User: The target is a DUF411 domain-containing protein from an unclassified Sulfuricurvum.

Target sequence: MKKTLLLLSMLSLADAEDLKMQIYKPVTSSCPASWVSDVELTIAKPEITSLTDVKSLKSSIGIPRELYSCNTSILGDYVFEGNVPPAAIKKFMNEKPAGAIGLSLPASQNDEAVKKVYIMYGDKTYKLYGTY

Starting minibinder: MTARERVARLSEAEAEAEAQALVDLYLERVRAGADRNETLLRFLEAIDGFSPKLRIRATLRYLPRLRELQ

Predicted starting complex, target first:
């Protein structure tokens, strides 16, 4: 009886499972849904919201225009523009690089065999983060 | 003095509190019947002077609660 109560520490870890990835997309829905499934399996439960004007959100957050994609997602204090590979999201969230606001897989990369992911900073600068 | 110049003079705690007050103000406008899409645009304009991370946090406090007001 007395040792079964020591397993309550597992219940405190359940709060991390409630973290959601907030995915904002245009009403017309032009991004592939397979990425959403991969996010759910490996990152966090997605919550998808259609917005009439996702572009204003991108501008407000400070995503450089050349790095725009279809959907814009927020996890914790960070933004993920486009269908950023979950492996890149995990690496970034483990690192939390100083000055970074998030990652982008720009729409220009959608048809590329090797995808370039960019890290974005608060001053609207960016650089190559990795290839996937 | 511009909004950006005013915000640049705030402490981190003051900026956080002001951003939260804007979240609350704009949510109340929607509860009172303001258009959700137009109010979102005005909210985004109102937070434009804050740091990038604070803008992201304010957005994350705003949009999910806006969804709940359906």
């Amino acid at each position: 009886m007395k040792k079964t109560l020591l397993l309550l520490s597992m219940l405190s870890l359940a709060d991390a499972e409630d973290l959601k990835m907030q995915i904002y997309k245009p009403v017309t829905s032009s991004c592939p849904a397979s990425w959403v499934s991969d996010v759910e399996l490996t990152i966090a439960k997605p919550e998808i919201t259609s917005l009439t004007d996702v572009k204003s959100l991108k501008s407000s957050i400070g995503i450089p225009r050349e790095l725009y994609s279809c959907n814009t997602s927020i996890l914790g204090d960070y933004v993920f523009e486009g269908n950023v590979p979950p492996a890149a999201i995990k690496k970034f969230m483990n690192e939390k690089p100083a000055g970074a606001i998030g990652l982008s897989l720009p729409a220009s990369q959608n048809d590329e065999a090797v995808k370039k992911v960019y890290i974005m900073y608060g001053d609207k600068t960016y650089k190559l983060y990795g290839t996937y | 003095m511009t909004a950006r110049e005013r915000v640049a003079r705030l402490s981190e705690a003051e900026a956080e509190a002001e951003a939260q007050a804007l979240v609350d103000l704009y949510l109340e406008r929607v509860r009172a019947g303001a258009d959700r899409n137009e109010t979102l645009l005005r909210f985004l304009e109102a937070i434009d002077g804050f740091s990038p991370k604070l803008r992201i946090r304010a957005t994350l406090r705003y949009l999910p609660r806006l969804r709940e007001l359906q």

Reply: Every structure and every verdict on binding here is computed, not measured.

User: What happens with L44M in the binder's helix 3, plus R55A, I56V and L63I in helix 4?

Reply: This variant ranks far worse than the start. Originally, Leu44, Ile56 and Leu63 rest against target residues including Leu57, Ile61 and Tyr24, while Arg55 hydrogen-bonds to the backbone of target Ser60. The variant has no reliable bound arrangement, and no single replacement can be blamed.

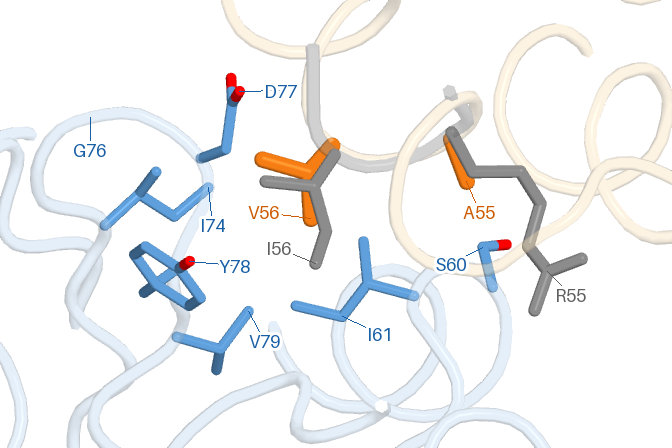
I56V and R55A near target Ser60, Ile61 and Asp77, with old side chains gray, new ones orange and target residues blue. Throughout, dashed lines are the polar contacts of just the one model drawn; only those that persist from model to model count as bonds in the text.

User: And R57K, in helix 4?

Reply: It is predicted to be deleterious. Arg57 lies against target Asp77 and forms a salt bridge with it, whereas lysine makes no lasting contact. Charge alone seems insufficient; arginine's broad guanidinium group may reach the carboxylate more easily.

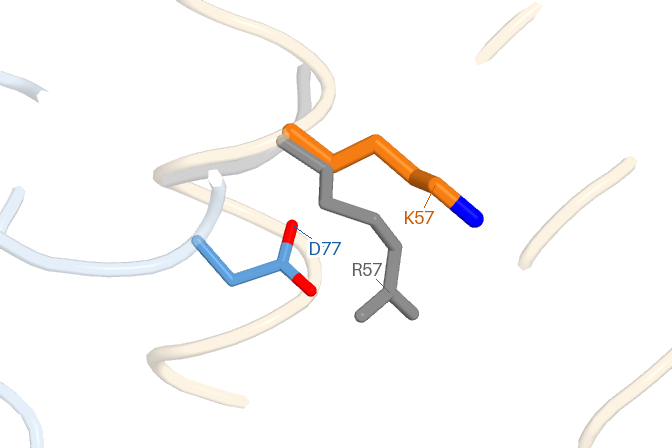
R57K beside target Asp77.

User: How about L60K, one turn along?

Reply: The modelled interface improves, and L60K is carried forward. Leu60 touches target Gln22 and Ile74. Lysine keeps the Ile74 contact, adds salt bridges to target Asp18 and Asp77, and hydrogen-bonds to the backbone of target Gly76. Its hydrocarbon stem and charged tip probably suit this nonpolar spot bordered by acids.

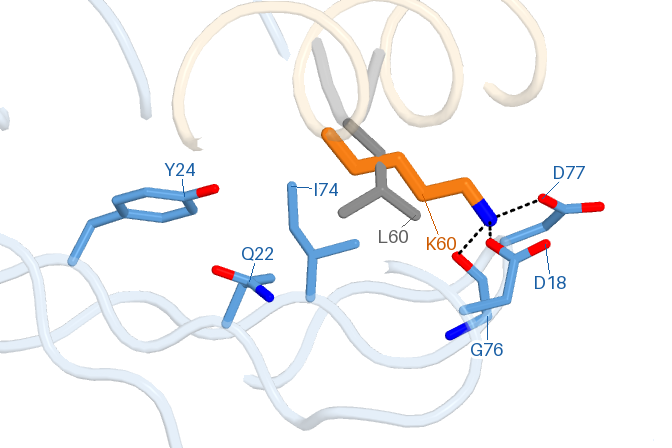
L60K among target Asp18, Ile74, Gly76 and Asp77.

User: What does I56K do in the same helix?

Reply: It is predicted to destabilize the complex severely, compared with the L60K design. Ile56 nestles among target Ile61, Ile74, Asp77 and Ile101, but with lysine the binder cannot be placed reliably. Burying a charge in that largely hydrophobic patch is the likely cost.

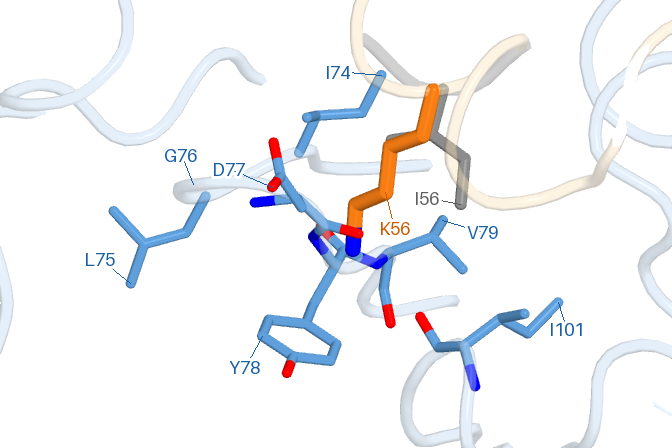
I56K laid onto the earlier design's pose, near target Ile74, Asp77 and Ile101.

User: What about L41S in helix 3, with K53R, R55D and E68F in helix 4?

Reply: This is a much poorer predicted binder, with no dependable docking. Beforehand, Leu41 grazes target Asp53 and Ser56, Lys53 and Arg55 hydrogen-bond to target Tyr78 and Ser60, and Glu68 sits near target Glu17. Aspartate cannot replace arginine as a hydrogen-bond donor, which may contribute.

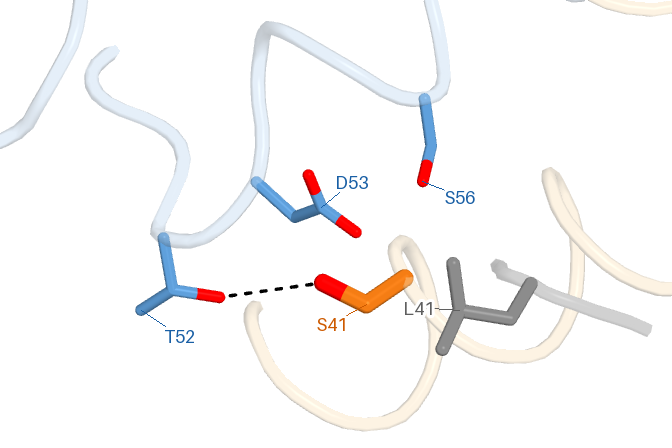
L41S near target Thr52, Asp53 and Ser56.

User: And E68Y alone?

Reply: It ranks worse than the best design so far. Tyrosine removes the like-charge pairing of Glu68 with target Glu17 but finds no steady partner. Relieving repulsion would ordinarily help, so the contacts do not explain this result.

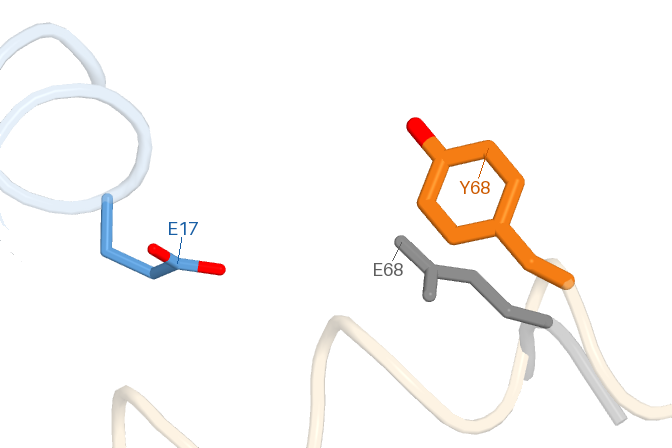
E68Y near target Glu17.

User: How do L40F and L44R in helix 3 fare with R55W and E68D?

Reply: The modelled interface deteriorates sharply. Before the change, Leu40 brushes target Leu51, Leu44 lies on the target's Ser56, Leu57 and Ser60, and Arg55 bonds to that last serine's backbone. Asp68 retains the negative charge, but new bulk and charge against the target helix may fit poorly. The variant's placement is too uncertain to tell.

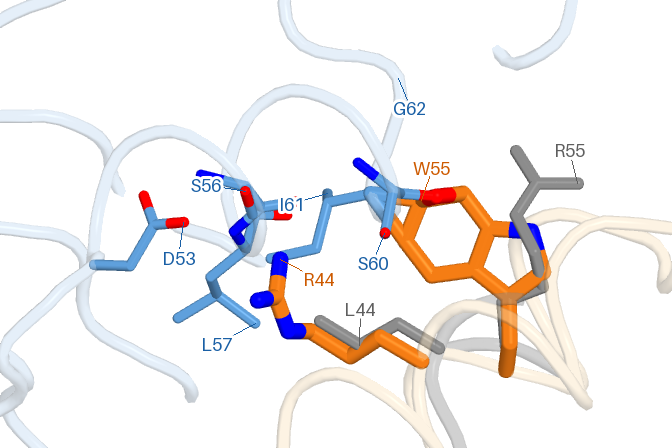
L44R and R55W near target Ser56, Leu57, Ser60 and Ile61.

User: What comes of K53G, early in helix 4?

Reply: It is predicted to be strongly deleterious. Lys53 leans on target Tyr78 and hydrogen-bonds to it; with glycine, no convincing complex emerges. Glycine has no side chain to reach the target and may also loosen the helix.

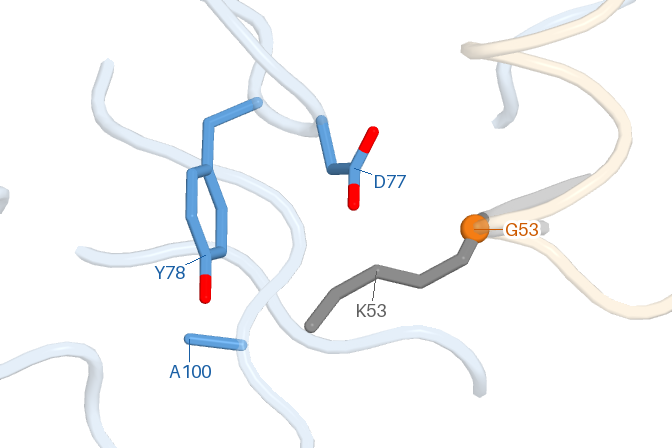
K53G near target Asp77, Tyr78 and Ala100.

User: And P52Y, R55S, I56Y and R67K, all in helix 4?

Reply: Together they rank far worse. In the best design so far, Pro52 touches target Gly122, Arg55 bonds to target Ser60, Ile56 fills the isoleucine patch, and Arg67 forms a salt bridge with target Glu47. The variant has no trustworthy pose. Tyrosine may be too large at 56, though its effect is not isolated.

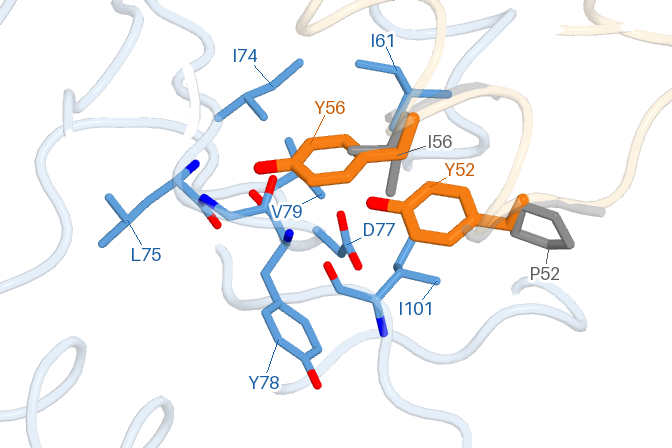
I56Y and P52Y laid onto the earlier design's pose, near target Ile61, Ile74, Asp77 and Ile101.

User: What does R67G do by itself?

Reply: It is predicted to destabilize the complex greatly. The salt bridge to target Glu47 disappears, and binder Lys60 loses its links to target Asp18 and Gly76. New packing elsewhere on target Val79 and Leu57 does not compensate. Arg67 may therefore help position the whole helix.

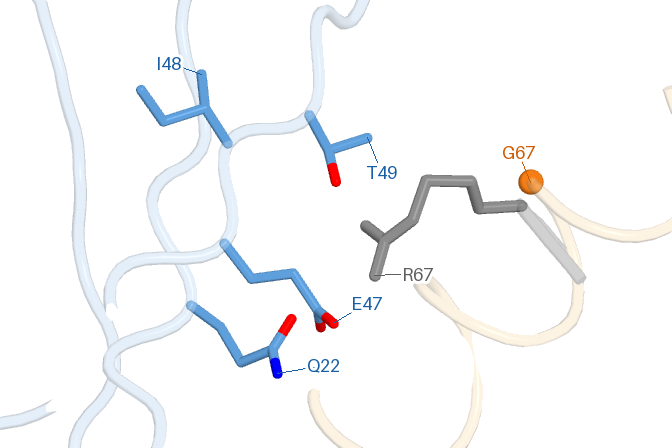
R67G near target Glu47 and Thr49.

User: How does K53Y compare?

Reply: It ranks better and joins L60K in the best design so far. Where lysine engages target Tyr78, tyrosine lies against target Gly99, Ile101 and Gly122 and hydrogen-bonds to the Gly99 backbone. The ring's broad surface plausibly outweighs the loss of binder Arg57's salt bridge to target Asp77.

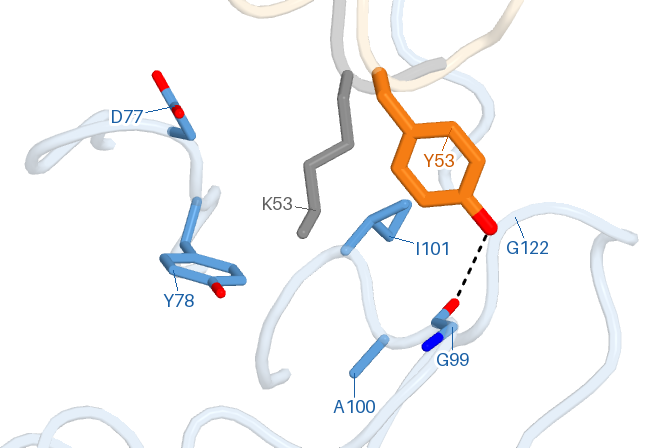
K53Y among target Tyr78, Gly99, Ile101 and Gly122.

User: What about N37S in helix 3, with Y53N, I56L and K60R?

Reply: The result is a far poorer predicted binder. Ser37 loses asparagine's hydrogen bond to target Thr52, and Asn53 trades the ring's contacts for a bond to the backbone of target Asp77. Leu56 still occupies the hydrophobic patch, while Arg60 pairs with target Glu17 in place of Asp18. The smaller side chains at 37 and 53 are plausible causes.

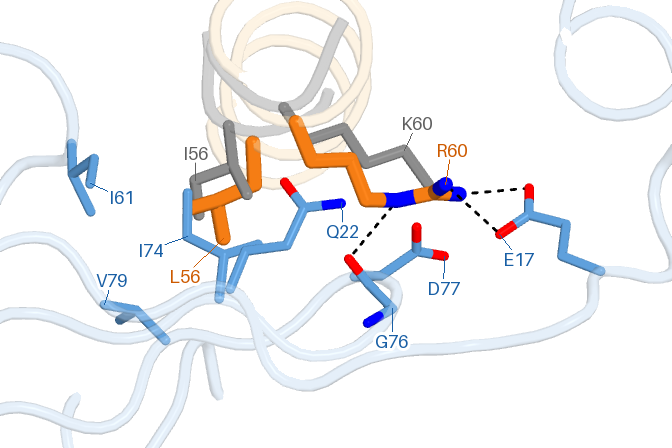
K60R and I56L near target Glu17, Ile61, Ile74 and Asp77.

User: And N37S and K60R with L40Y and R55L?

Reply: The modelled interface deteriorates greatly. Ser37 and Leu55 give up hydrogen bonds to target Thr52 and Ser60, and Arg60 lacks lysine's bridge to target Asp18. Tyr40 exchanges contact with target Leu51 for a backbone hydrogen bond at target Asp53, apparently too little to offset those losses.

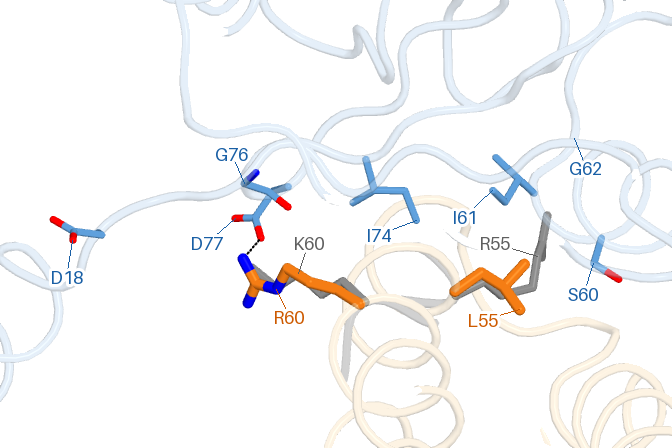
K60R and R55L near target Asp18, Ser60, Gly76 and Asp77.

User: What follows from A3R in helix 1, R36P in helix 3, and Y53K and T59P in helix 4?

Reply: The combination is predicted to be beneficial, and all four are carried forward. Positions 3 and 36 make no steady target contact before or after. Restored Lys53 touches target Asp77 instead of the patch around Gly99, and Pro59 rests on target Leu57, whereas threonine meets Ile74. The salt bridge to target Asp77 passes from binder Lys60 to Arg57. These contacts do not clearly explain the gain, especially as proline usually strains a helix.

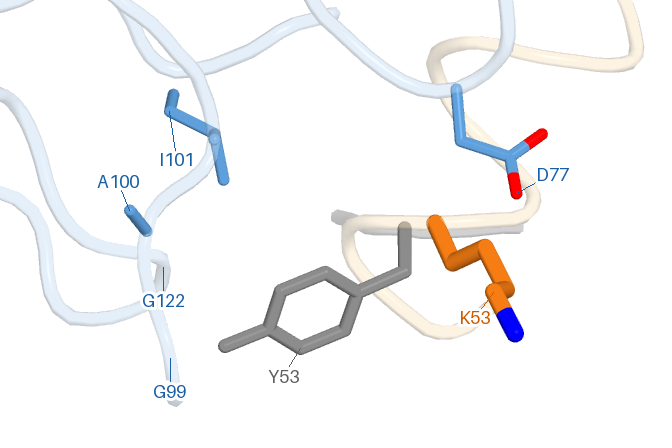
Y53K near target Asp77, Gly99, Ile101 and Gly122.

User: And L41Y, in helix 3?

Reply: It is predicted to be neutral, so leucine stays. Both side chains only skim target Asp53 and Ser56, suggesting an edge position with room to spare.

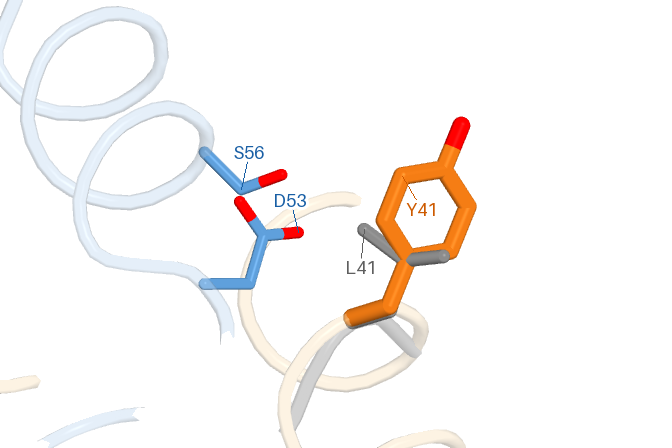
L41Y beside target Asp53 and Ser56.

User: How do N37E, K53R, P59H and R67A fare?

Reply: They rank far worse than the best design so far. Glu37, Arg53 and His59 add hydrogen bonds to target Thr52, Tyr78 and Ser60, respectively. However, Ala67 loses arginine's hydrogen bond to target Thr49, binder Leu44 leaves target Leu57, and binder Ile56 leaves target Tyr78 and Ile101. The added bonds apparently cannot make up for this.

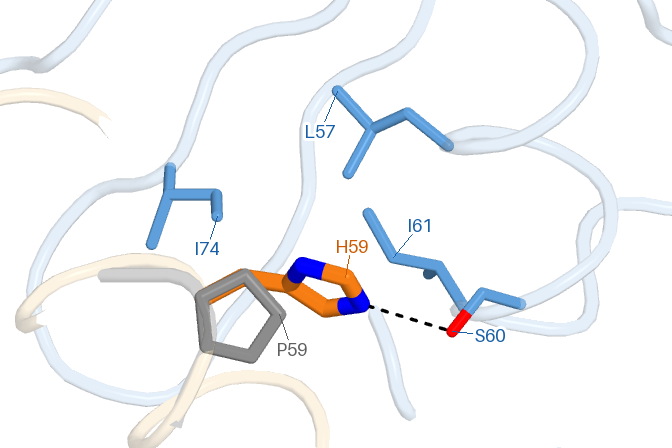
P59H near target Leu57 and Ser60.

User: Which design ranks best overall?

Reply: The one carrying A3R, R36P, T59P and L60K. It ranks far better than the start, and its interface is predicted with confidence.

Final sequence: MTRRERVARLSEAEAEAEAQALVDLYLERVRAGADPNETLLRFLEAIDGFSPKLRIRAPKRYLPRLRELQ

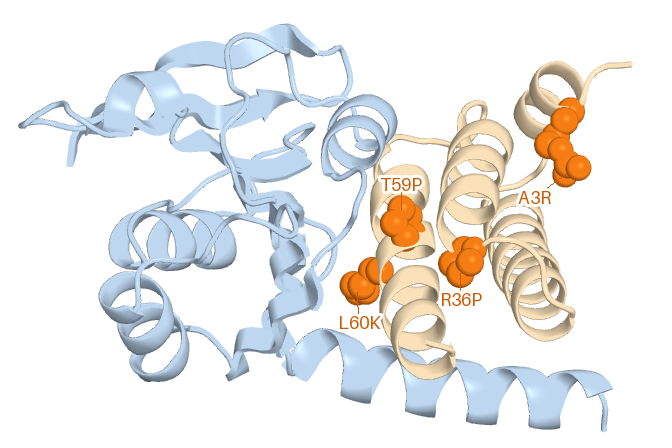
The final complex, with the target pale blue, the binder pale orange and side chains that differ from the start as orange spheres.

User: What does this target want from a binder?

Reply: The predictions favor a hydrophobic center, with binder Leu44 and Leu63 on target Leu57 and its neighbors, and binder Ile56 against target Ile61 and Ile101. Around it they favor long, positive side chains: Arg57 for target Asp77, Lys60 for target Asp18 and the Gly76 backbone, and Arg67 for target Glu47 or Thr49. Binder position 53 appears to need a substantial side chain. Tyrosine beats lysine in direct comparison, although the best design has lysine. Support for binder Asn37, Leu44, Arg55, Pro59 and Leu63 rests only on contacts and combined replacements.

The predictions disfavor lysine at binder positions 56 and 57, glycine at 53 and 67, tyrosine at 68, and combinations that gain hydrogen bonds while giving up central packing.